Researcher: This site on the CRISPR-associated endoribonuclease Cas2 from Alphaproteobacteria mixes acidic, basic and nonpolar side chains on a largely helical surface. How does an antibody Fv complement that?

Target: MAYFVVSYDLQDEKDYPELWEEMDRLKAVKCLLSMYLVELNSTAKDVREHLSSYIDQDDRLMVIEFSKKPSYQKALAGTNNWVNPRFN

Starting Fv: VH: QVQLQQSGAELVKPGASVKLSCTPSGFTFTKFDVQWVKQRPEQGLEWIGRIIPSNGNIKYDPKFQGKATITADTSSNTAYLQLSSLTSEDTAVYYCASEDATDIDKPGPDYWGQGTTVTVSS VL: DIEMTQSPSSLGVSVGEKVTMSCKSSQNHKKNKRRNKRLAWYQQKPGQSPKLLIYWASKRESGVPDRFTGTGSGTDFTLTISSVKAEDLAVYYCQQYSLGRLTFGAGTKLELK

The two are predicted to dock like this:
């Protein structure tokens, strides 16, 4: 099992309903407006390739594996509930 | 091992309501959803809806909106399906099922409860 | 949303026979090679809960015998049993996920001749 940060730049108010539903299915938490945290049995490369299937060719995507508790302030609702059980 | 324990069989009258339960064990709460599936006698599988207990997101098949109410109690790690205004069409086995989403290749339930038989009889 | 069509609805077989059943989906991800394989097969024996057999169109779940093979992509998918055993008599369902919804085919019932 590994933890990943997923950060993206999506185009101008385009609708990405399949992306958002996939994030829900993966039990990812939206911690900032363009950033999710997720726990998967995968690699950063495979996660990026998977999520790239839900965005357009000119959209930007970065996936970073991490192992230490993230530090944040004013993160979106649900972030503490995702972080605390995994790092406490 | 992951298990989904469902509540016992129900014999109920038309017009009544029933509340079914599903209790996962061997799960990390934050990794699972609870799906509900109906199967009438000698019929196929019909998806009712699902709840993601970690964030409370619920989705229903439109066919079951107004009939089914899905809830979860995070303190008891239990999901519920309530069926209202029962008719003979509600006689079925009701399964809870769960997807372990840590494998990105398995979109769909890989764990199933034993099913709860609901019989609506006058 | 998604419509899934399984054929045939039932199929009579003898032990040892090779069988093939079909699942067609209205959902098409042709421009996306990864998502065009998002299909699962379930086996349900009489009186039992469904059991996952195949996911991602062709990957066998742990403990599923080699005689079960899934193929296909896009809209057309096939489950093949290379040599049917008596224990394989069941109803087989295909399933896809889209926008938070699970959709099952109507099933193919495999019966002994």
């Amino acid at each position: 099992m590994a933890y990943f940060v997923v950060s993206y730049d999506l185009q101008d108010e385009k609708d990405y309903p399949e992306l958002w539903e996939e994030m829900d299915r993966l039990k990812a938490v939206k911690c900032l407006l363009s950033m999710y945290l997720v726990e998967l049995n995968s690699t950063a490369k495979d996660v990026r390739e998977h999520l790239s299937s839900y965005i357009d060719q000119d959209d930007r995507l970065m996936v970073i594996e991490f192992s230490k508790k993230p530090s944040y302030q004013k993160a979106l609702a649900g972030t503490n509930n995702w972080v605390n059980p995994r790092f406490n | 091992q992951v298990q989904l324990q469902q509540s016992g069989a129900e014999l109920v009258k038309p017009g009544a309501s029933v509340k079914l339960s599903c209790t996962p064990s061997g799960f990390t709460f934050t990794k699972f959803d609870v799906q509900w599936v109906k199967q009438r006698p000698e019929q196929g599988l019909e998806w009712i809806g699902r709840i993601i207990p970690s964030n409370g997101n619920i989705k229903y098949d439109p066919k079951f909106q107004g009939k089914a109410t899905i809830t979860a109690d995070t303190s008891s790690n239990t999901a519920y399906l309530q069926l209202s205004s029962l008719t003979s069409e509600d006689t079925a086995v009701y399964y809870c099922a769960s997807e372990d989403a840590t494998d990105i290749d398995k979109p769909g339930p890989d764990y199933w409860g034993q099913g709860t038989t609901v019989t609506v009889s006058s | 949303d998604i419509e899934m069509t399984q054929s045939p609805s039932s199929l009579g077989v003898s032990v040892g026979e090779k069988v093939t059943m079909s699942c067609k989906s209205s959902q098409n991800h042709k421009k996306n090679k990864r998502r065009n394989k998002r299909l699962a097969w379930y086996q349900q024996k009489p009186g039992q809960s469904p059991k996952l057999l195949i996911y991602w169109a062709s990957k066998r779940e742990s403990g599923v015998p080699d005689r079960f093979t899934g193929t296909g992509s896009g809209t057309d998918f096939t489950l093949t049993i290379s040599s049917v055993k008596a224990e394989d008599l069941a109803v087989y369902y295909c399933q896809q996920y889209s926008l938070g919804r699970l959709t099952f085919g109507a099933g193919t019932k495999l019966e002994l001749k």

Modeller: All structures and binding effects here come from prediction, not from laboratory measurement. H: and L: mark the binder's heavy and light chains, each numbered sequentially; target residues have no prefix. Each mutant is compared with the parent sequence, the best design so far, and only beneficial edits are kept.

Researcher: In CDR-H1, H:Asp33 forms a salt bridge with Lys27; in CDR-H2, H:Ile52 lies against Asp24 and Lys27. What does H:p.Asp33Tyr/H:p.Ile52Ala do?

Modeller: It is predicted to be strongly deleterious. Tyrosine meets Arg25 and Lys27 and hydrogen-bonds to the Asp24 backbone, while alanine only grazes Lys27. That probably cannot replace the lost charge pair and packing.

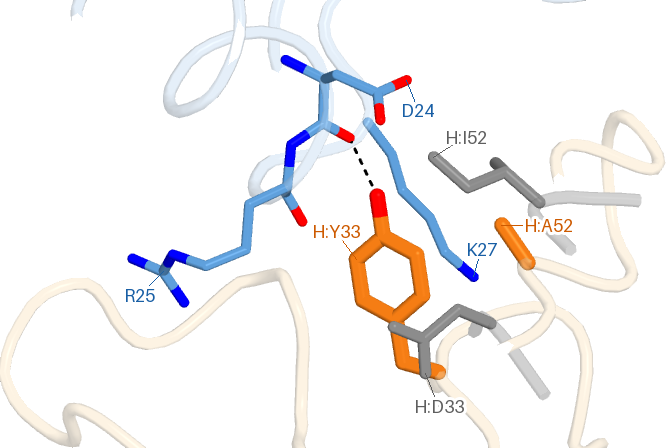
H:p.Asp33Tyr/H:p.Ile52Ala near Asp24, Arg25 and Lys27, with old side chains gray, new ones orange and target residues blue. The close-ups each come from a single predicted structure, whose polar contacts are dashed; only those that persist from model to model count as bonds in the text.

Researcher: In CDR-H3, H:Glu99 pairs with Arg25, which H:Pro107 also touches. What about H:p.Glu99Asp/H:p.Pro107Arg?

Modeller: The prediction is deleterious. The shorter aspartate hardly reaches Arg25. The new arginine hydrogen-bonds to His50 and Tyr54, but takes Glu22 from L:Arg38 and brings positive charge beside Arg25. Either edit could be responsible.

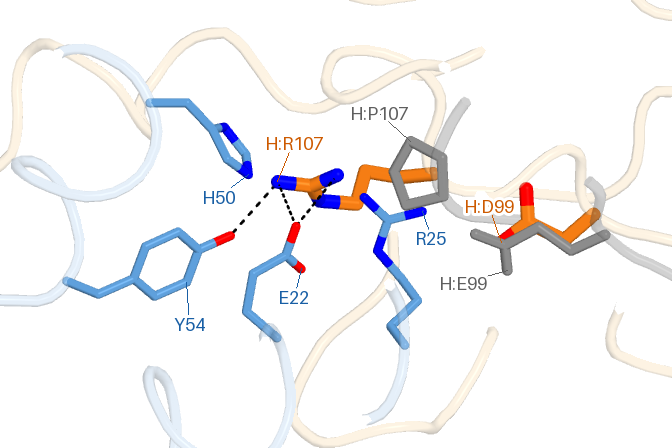
H:p.Glu99Asp/H:p.Pro107Arg with Glu22, Arg25, His50 and Tyr54.

Researcher: L:Arg34 in CDR-L1 hydrogen-bonds to His50. And L:p.Arg34Leu?

Modeller: This mutant is predicted to be deleterious. Leucine finds no lasting contact, presumably lacking arginine's reach and polar tip.

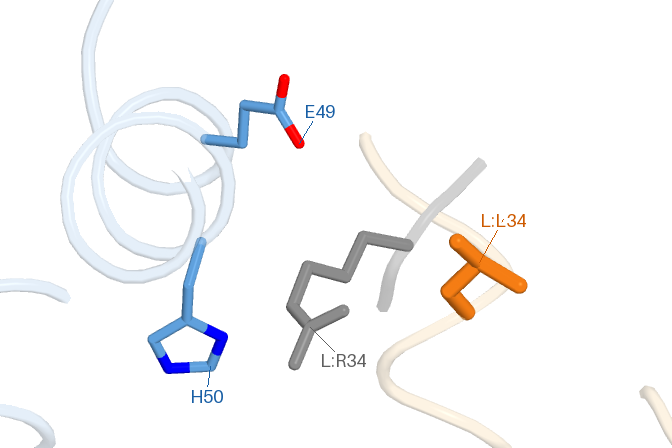
L:p.Arg34Leu beside Glu49 and His50.

Researcher: H:Ala101 touches Leu26, and L:Asn32 hydrogen-bonds to the Ser53 backbone. How does H:p.Ala101Ile/L:p.Asn32Gln fare?

Modeller: A deleterious effect is predicted. Isoleucine shifts to Lys27, and glutamine to Lys14, Asp15 and Asp56. The larger side chains may not fit the original niches.

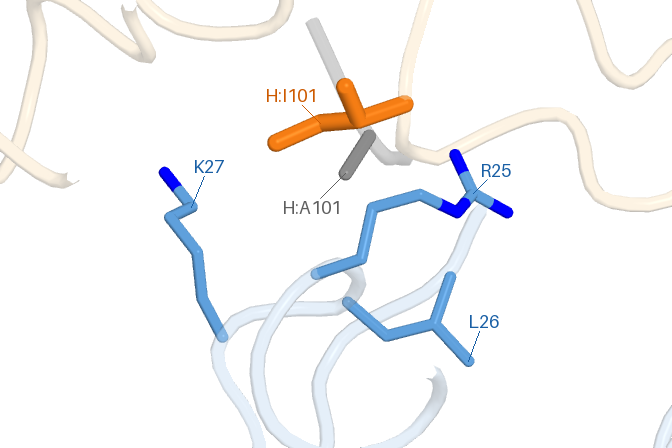
H:p.Ala101Ile with Arg25, Leu26 and Lys27.

Researcher: H:Phe32 brushes Lys27, the partner of H:Asp33. What follows from H:p.Phe32Leu/H:p.Asp33Ala?

Modeller: Together they are predicted to be severely deleterious. The binder cannot be placed reliably, so blaming the missing carboxylate is only an inference.

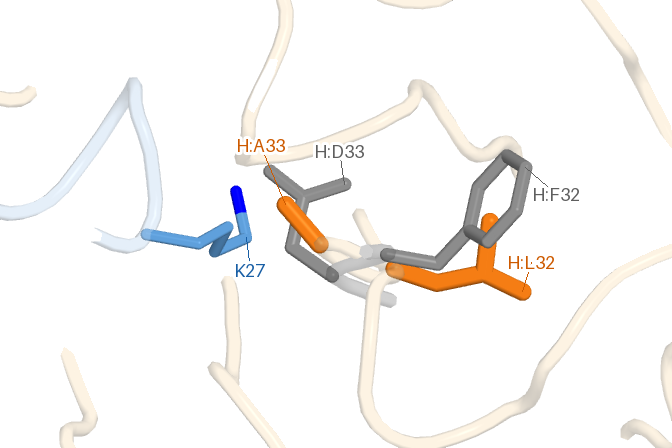
H:p.Phe32Leu/H:p.Asp33Ala overlaid on the parent pose near Lys27.

Researcher: H:Asn57 hydrogen-bonds to Asp24, and the backbone of L:Gly100, in CDR-L3, to Glu21. What of H:p.Asn57Val/L:p.Gly100Arg?

Modeller: Strongly deleterious, by prediction, and no trustworthy complex emerges. Valine cannot make asparagine's side-chain hydrogen bond, but the two edits' effects cannot be separated.

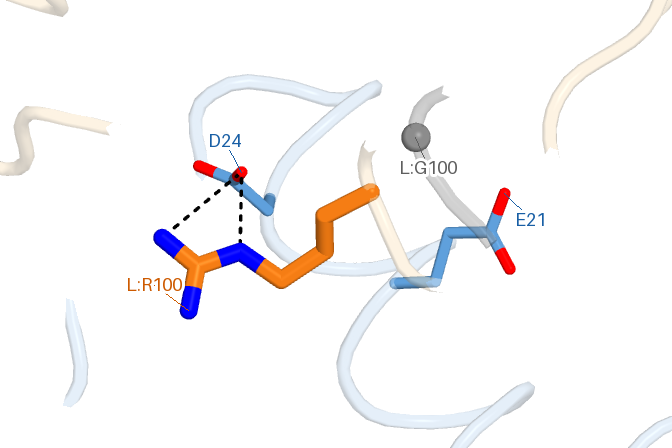
L:p.Gly100Arg near Glu21 and Asp24.

Researcher: H:Thr30 skims Lys27 and Arg86, while H:Lys31 pairs with Glu39. What happens with H:p.Thr30Tyr/H:p.Lys31Arg?

Modeller: The mutant is predicted to be beneficial and becomes the parent sequence. Tyrosine rests on Pro85 and Arg86, with a backbone hydrogen bond to the latter. Arginine keeps the Glu39 bridge and adds packing against Met1. The pair plausibly widens the interface while preserving that charge match.

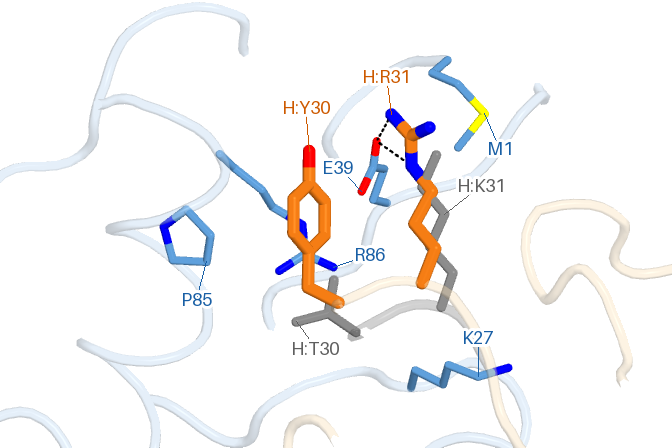
H:p.Thr30Tyr/H:p.Lys31Arg with Met1, Glu39, Pro85 and Arg86.

Researcher: L:Arg38 engages Glu22 and Tyr54; L:Leu99 covers Pro17, Glu18 and Glu21. And L:p.Arg38Lys/L:p.Leu99Asp?

Modeller: That is predicted to be deleterious. Lysine keeps arginine's contacts, but aspartate scarcely meets Glu21. Lost packing and an acid facing glutamates are likely costs.

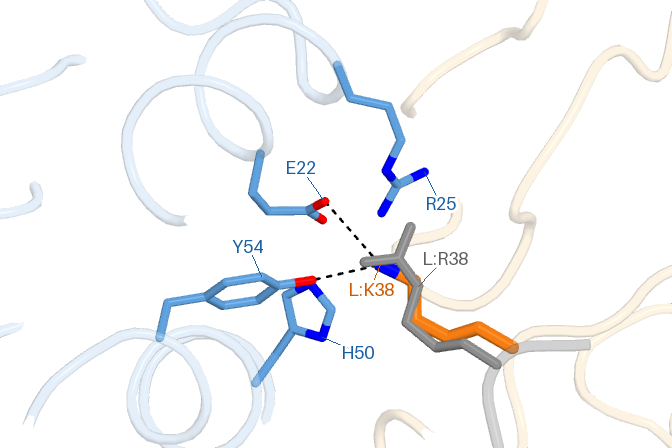
L:p.Arg38Lys with Glu22, Arg25 and Tyr54.

Researcher: L:Arg35 pairs with Glu18, hydrogen-bonds to the Ser53 backbone and touches Tyr54. What does L:p.Arg35Phe give?

Modeller: A deleterious prediction. Only the Tyr54 packing survives, suggesting that the polar contacts matter.

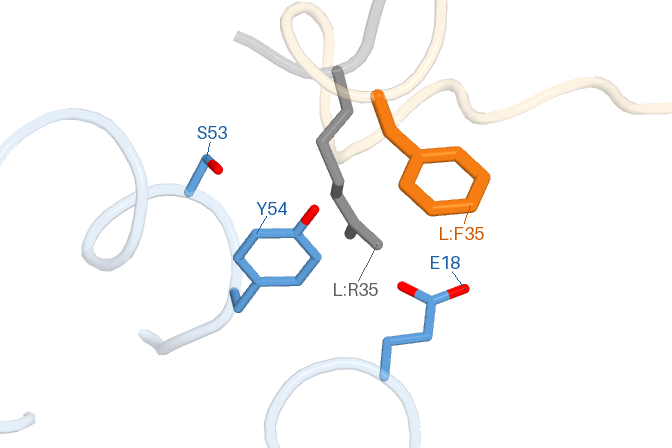
L:p.Arg35Phe beside Glu18, Ser53 and Tyr54.

Researcher: H:Arg50 now pairs with Asp24, and H:Lys106 makes a backbone hydrogen bond to Arg25. How about H:p.Arg50His/H:p.Lys106Ser?

Modeller: The predicted effect is highly deleterious. Serine retains the backbone bond, whereas histidine loses hold of the target, so the missing salt bridge is the likelier cause.

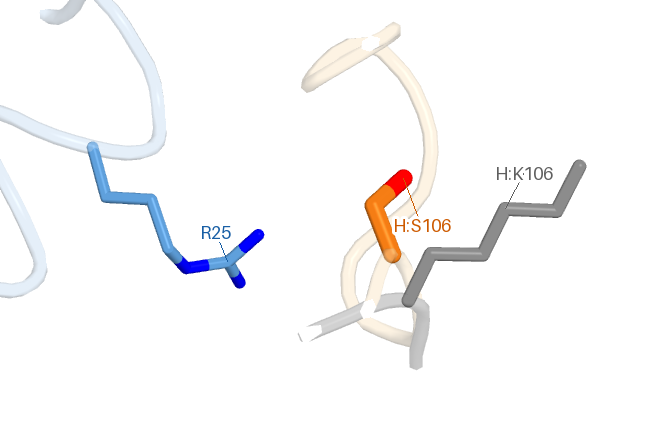
H:p.Lys106Ser beside Arg25.

Researcher: H:Ile104 nestles among Leu26, Leu40, Asp46 and His50. What about H:p.Ile104Lys?

Modeller: It is predicted to be severely deleterious, leaving no dependable binding geometry. Burying a charge against two leucines is probably costly.

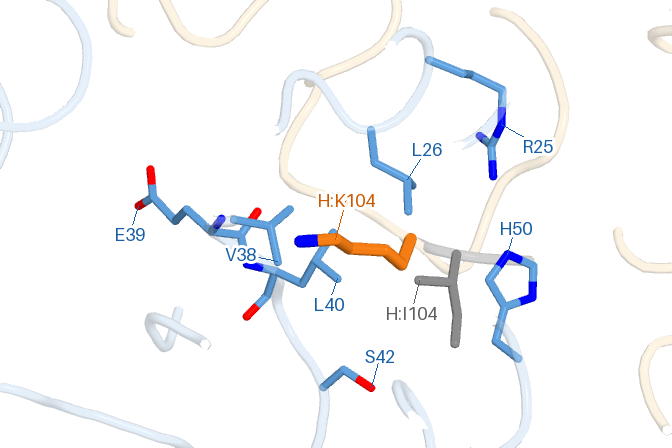
H:p.Ile104Lys overlaid on the parent pose near Leu26, Leu40 and His50.

Researcher: H:p.Asp33Glu lengthens the acid that pairs with Lys27. With what result?

Modeller: The edit is predicted to be deleterious. Both salt bridge and packing persist, so the contacts do not explain it.

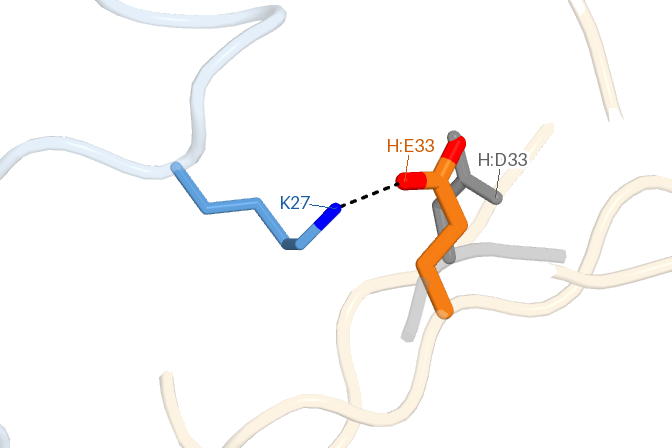
H:p.Asp33Glu beside Lys27.

Researcher: L:Arg34 currently touches Ser53 as well as His50. And L:p.Arg34Asn?

Modeller: Deleterious, the prediction says. Like leucine, asparagine holds no stable contact, so polarity without length seems insufficient.

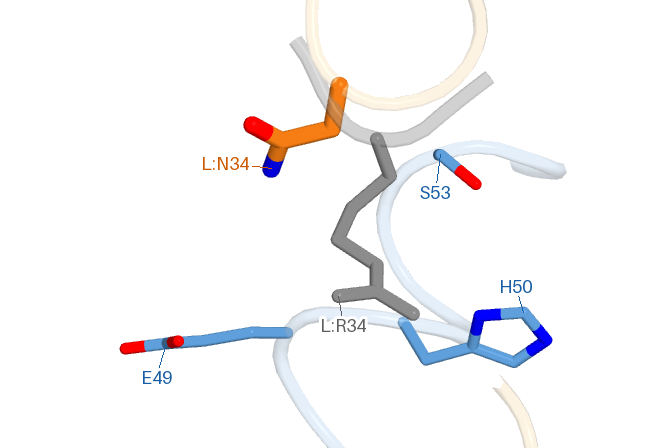
L:p.Arg34Asn with Glu49, His50 and Ser53.

Researcher: L:Gly100 only grazes Glu21 in this parent sequence. What does L:p.Gly100Glu do?

Modeller: A strongly deleterious effect is predicted. Glutamate gains packing and a backbone hydrogen bond with Glu21, but sits near Asp24, and H:Lys59 loses its Glu21 bridge. Charge repulsion probably outweighs the gains.

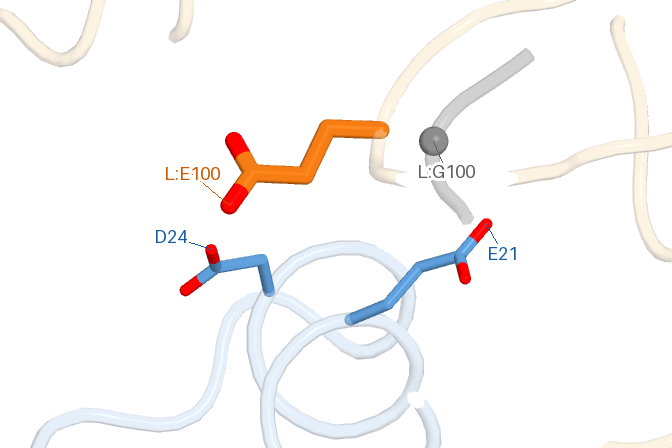
L:p.Gly100Glu near Glu21 and Asp24.

Researcher: H:Arg31 contacts Met1 and Glu39. How does H:p.Arg31Ser fare?

Modeller: It is predicted to be deleterious. Serine loses both and merely brushes Lys27, which argues for a long, basic side chain here.

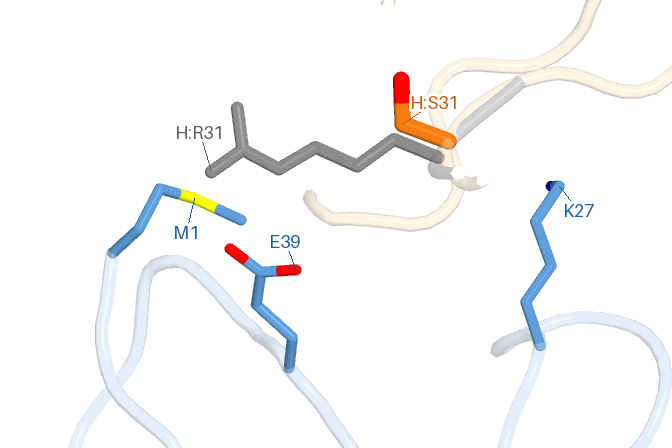
H:p.Arg31Ser with Met1, Lys27 and Glu39.

Researcher: L:Tyr97 lies against Arg25 and hydrogen-bonds to the Glu21 backbone; L:Arg38 holds Glu22 and Tyr54. What of L:p.Arg38Lys/L:p.Tyr97Asn?

Modeller: This pair is predicted to be highly deleterious. Lysine keeps Glu22 but loses Tyr54, and asparagine makes no lasting contact. Removing the ring from Arg25 may matter most, though neither edit is assessed alone.

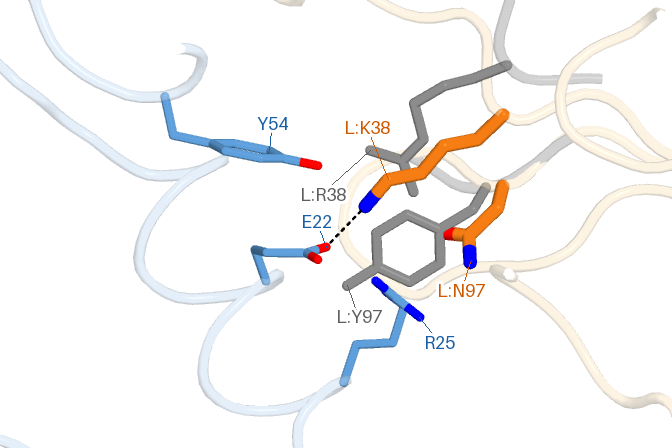
L:p.Arg38Lys/L:p.Tyr97Asn near Glu22, Arg25 and Tyr54, with the parent overlaid on the mutant's pose.

Researcher: H:Phe32 and H:Asp103 make marginal contact with Lys27 and Arg25, respectively. And H:p.Phe32Lys/H:p.Asp103Tyr?

Modeller: The prediction is deleterious. Tyrosine hydrogen-bonds to Asn41, but lysine finds no partner, H:Arg31 approaches the like-charged Arg86, and H:Asn57 releases Asp24. These knock-on changes may outweigh the new bond.

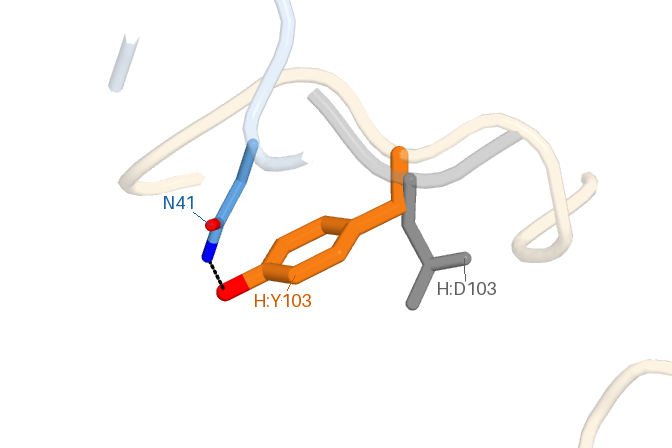
H:p.Asp103Tyr beside Asn41.

Researcher: What about L:p.Gly100Tyr, at the glycine that skims Glu21?

Modeller: It is predicted to be beneficial and is kept. Tyrosine packs against Glu21 and H:Pro107 regains Arg25, although some polar contacts go, including the bridge from H:Arg50 to Asp24. An uncharged ring plausibly adds surface without glutamate's repulsion. The arginine mutant, which carries another edit, says little about this position alone.

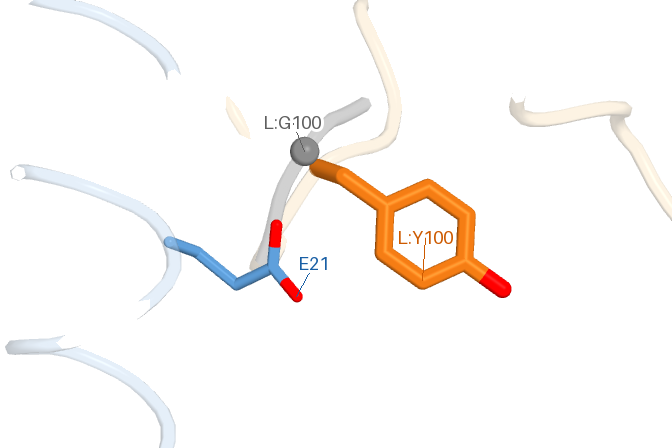
L:p.Gly100Tyr beside Glu21.

Researcher: Which design is best overall?

Modeller: H:p.Thr30Tyr/H:p.Lys31Arg/L:p.Gly100Tyr, a combination predicted to be strongly beneficial relative to the start, with a confidently modelled interface.

Final Fv: VH: QVQLQQSGAELVKPGASVKLSCTPSGFTFYRFDVQWVKQRPEQGLEWIGRIIPSNGNIKYDPKFQGKATITADTSSNTAYLQLSSLTSEDTAVYYCASEDATDIDKPGPDYWGQGTTVTVSS VL: DIEMTQSPSSLGVSVGEKVTMSCKSSQNHKKNKRRNKRLAWYQQKPGQSPKLLIYWASKRESGVPDRFTGTGSGTDFTLTISSVKAEDLAVYYCQQYSLYRLTFGAGTKLELK

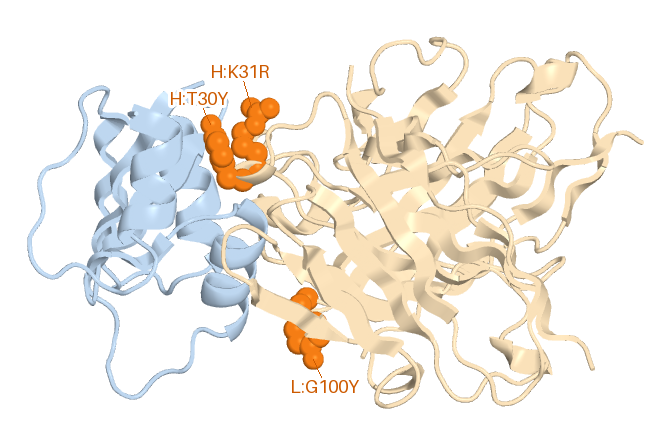
The final complex, with the target pale blue, the binder pale orange and side chains changed from the start as orange spheres.

Researcher: So what does this target want from a binder?

Modeller: The predictions favor a nonpolar anchor, H:Ile104 against Leu26 and Leu40, alongside matched charges. Acids belong at H:Asp33 and H:Glu99, facing Lys27 and Arg25. Long basic side chains suit H:Lys59, L:Arg35 and L:Arg38, facing the helical glutamates, and L:Arg34, reaching His50. H:Arg31 and probably H:Arg50 are worth keeping too, though neither is among the final model's main contacts.

Uncharged packing groups appear to complete the fit: H:Tyr30 on Pro85 and Arg86, L:Tyr97 on Arg25, and L:Leu99 and L:Tyr100 around Glu21. The predictions disfavor a charge at the anchor, acids near Glu21 and Asp24, and uncharged replacements for the contacting arginines. Even lengthening H:Asp33 by one carbon is predicted to cost binding.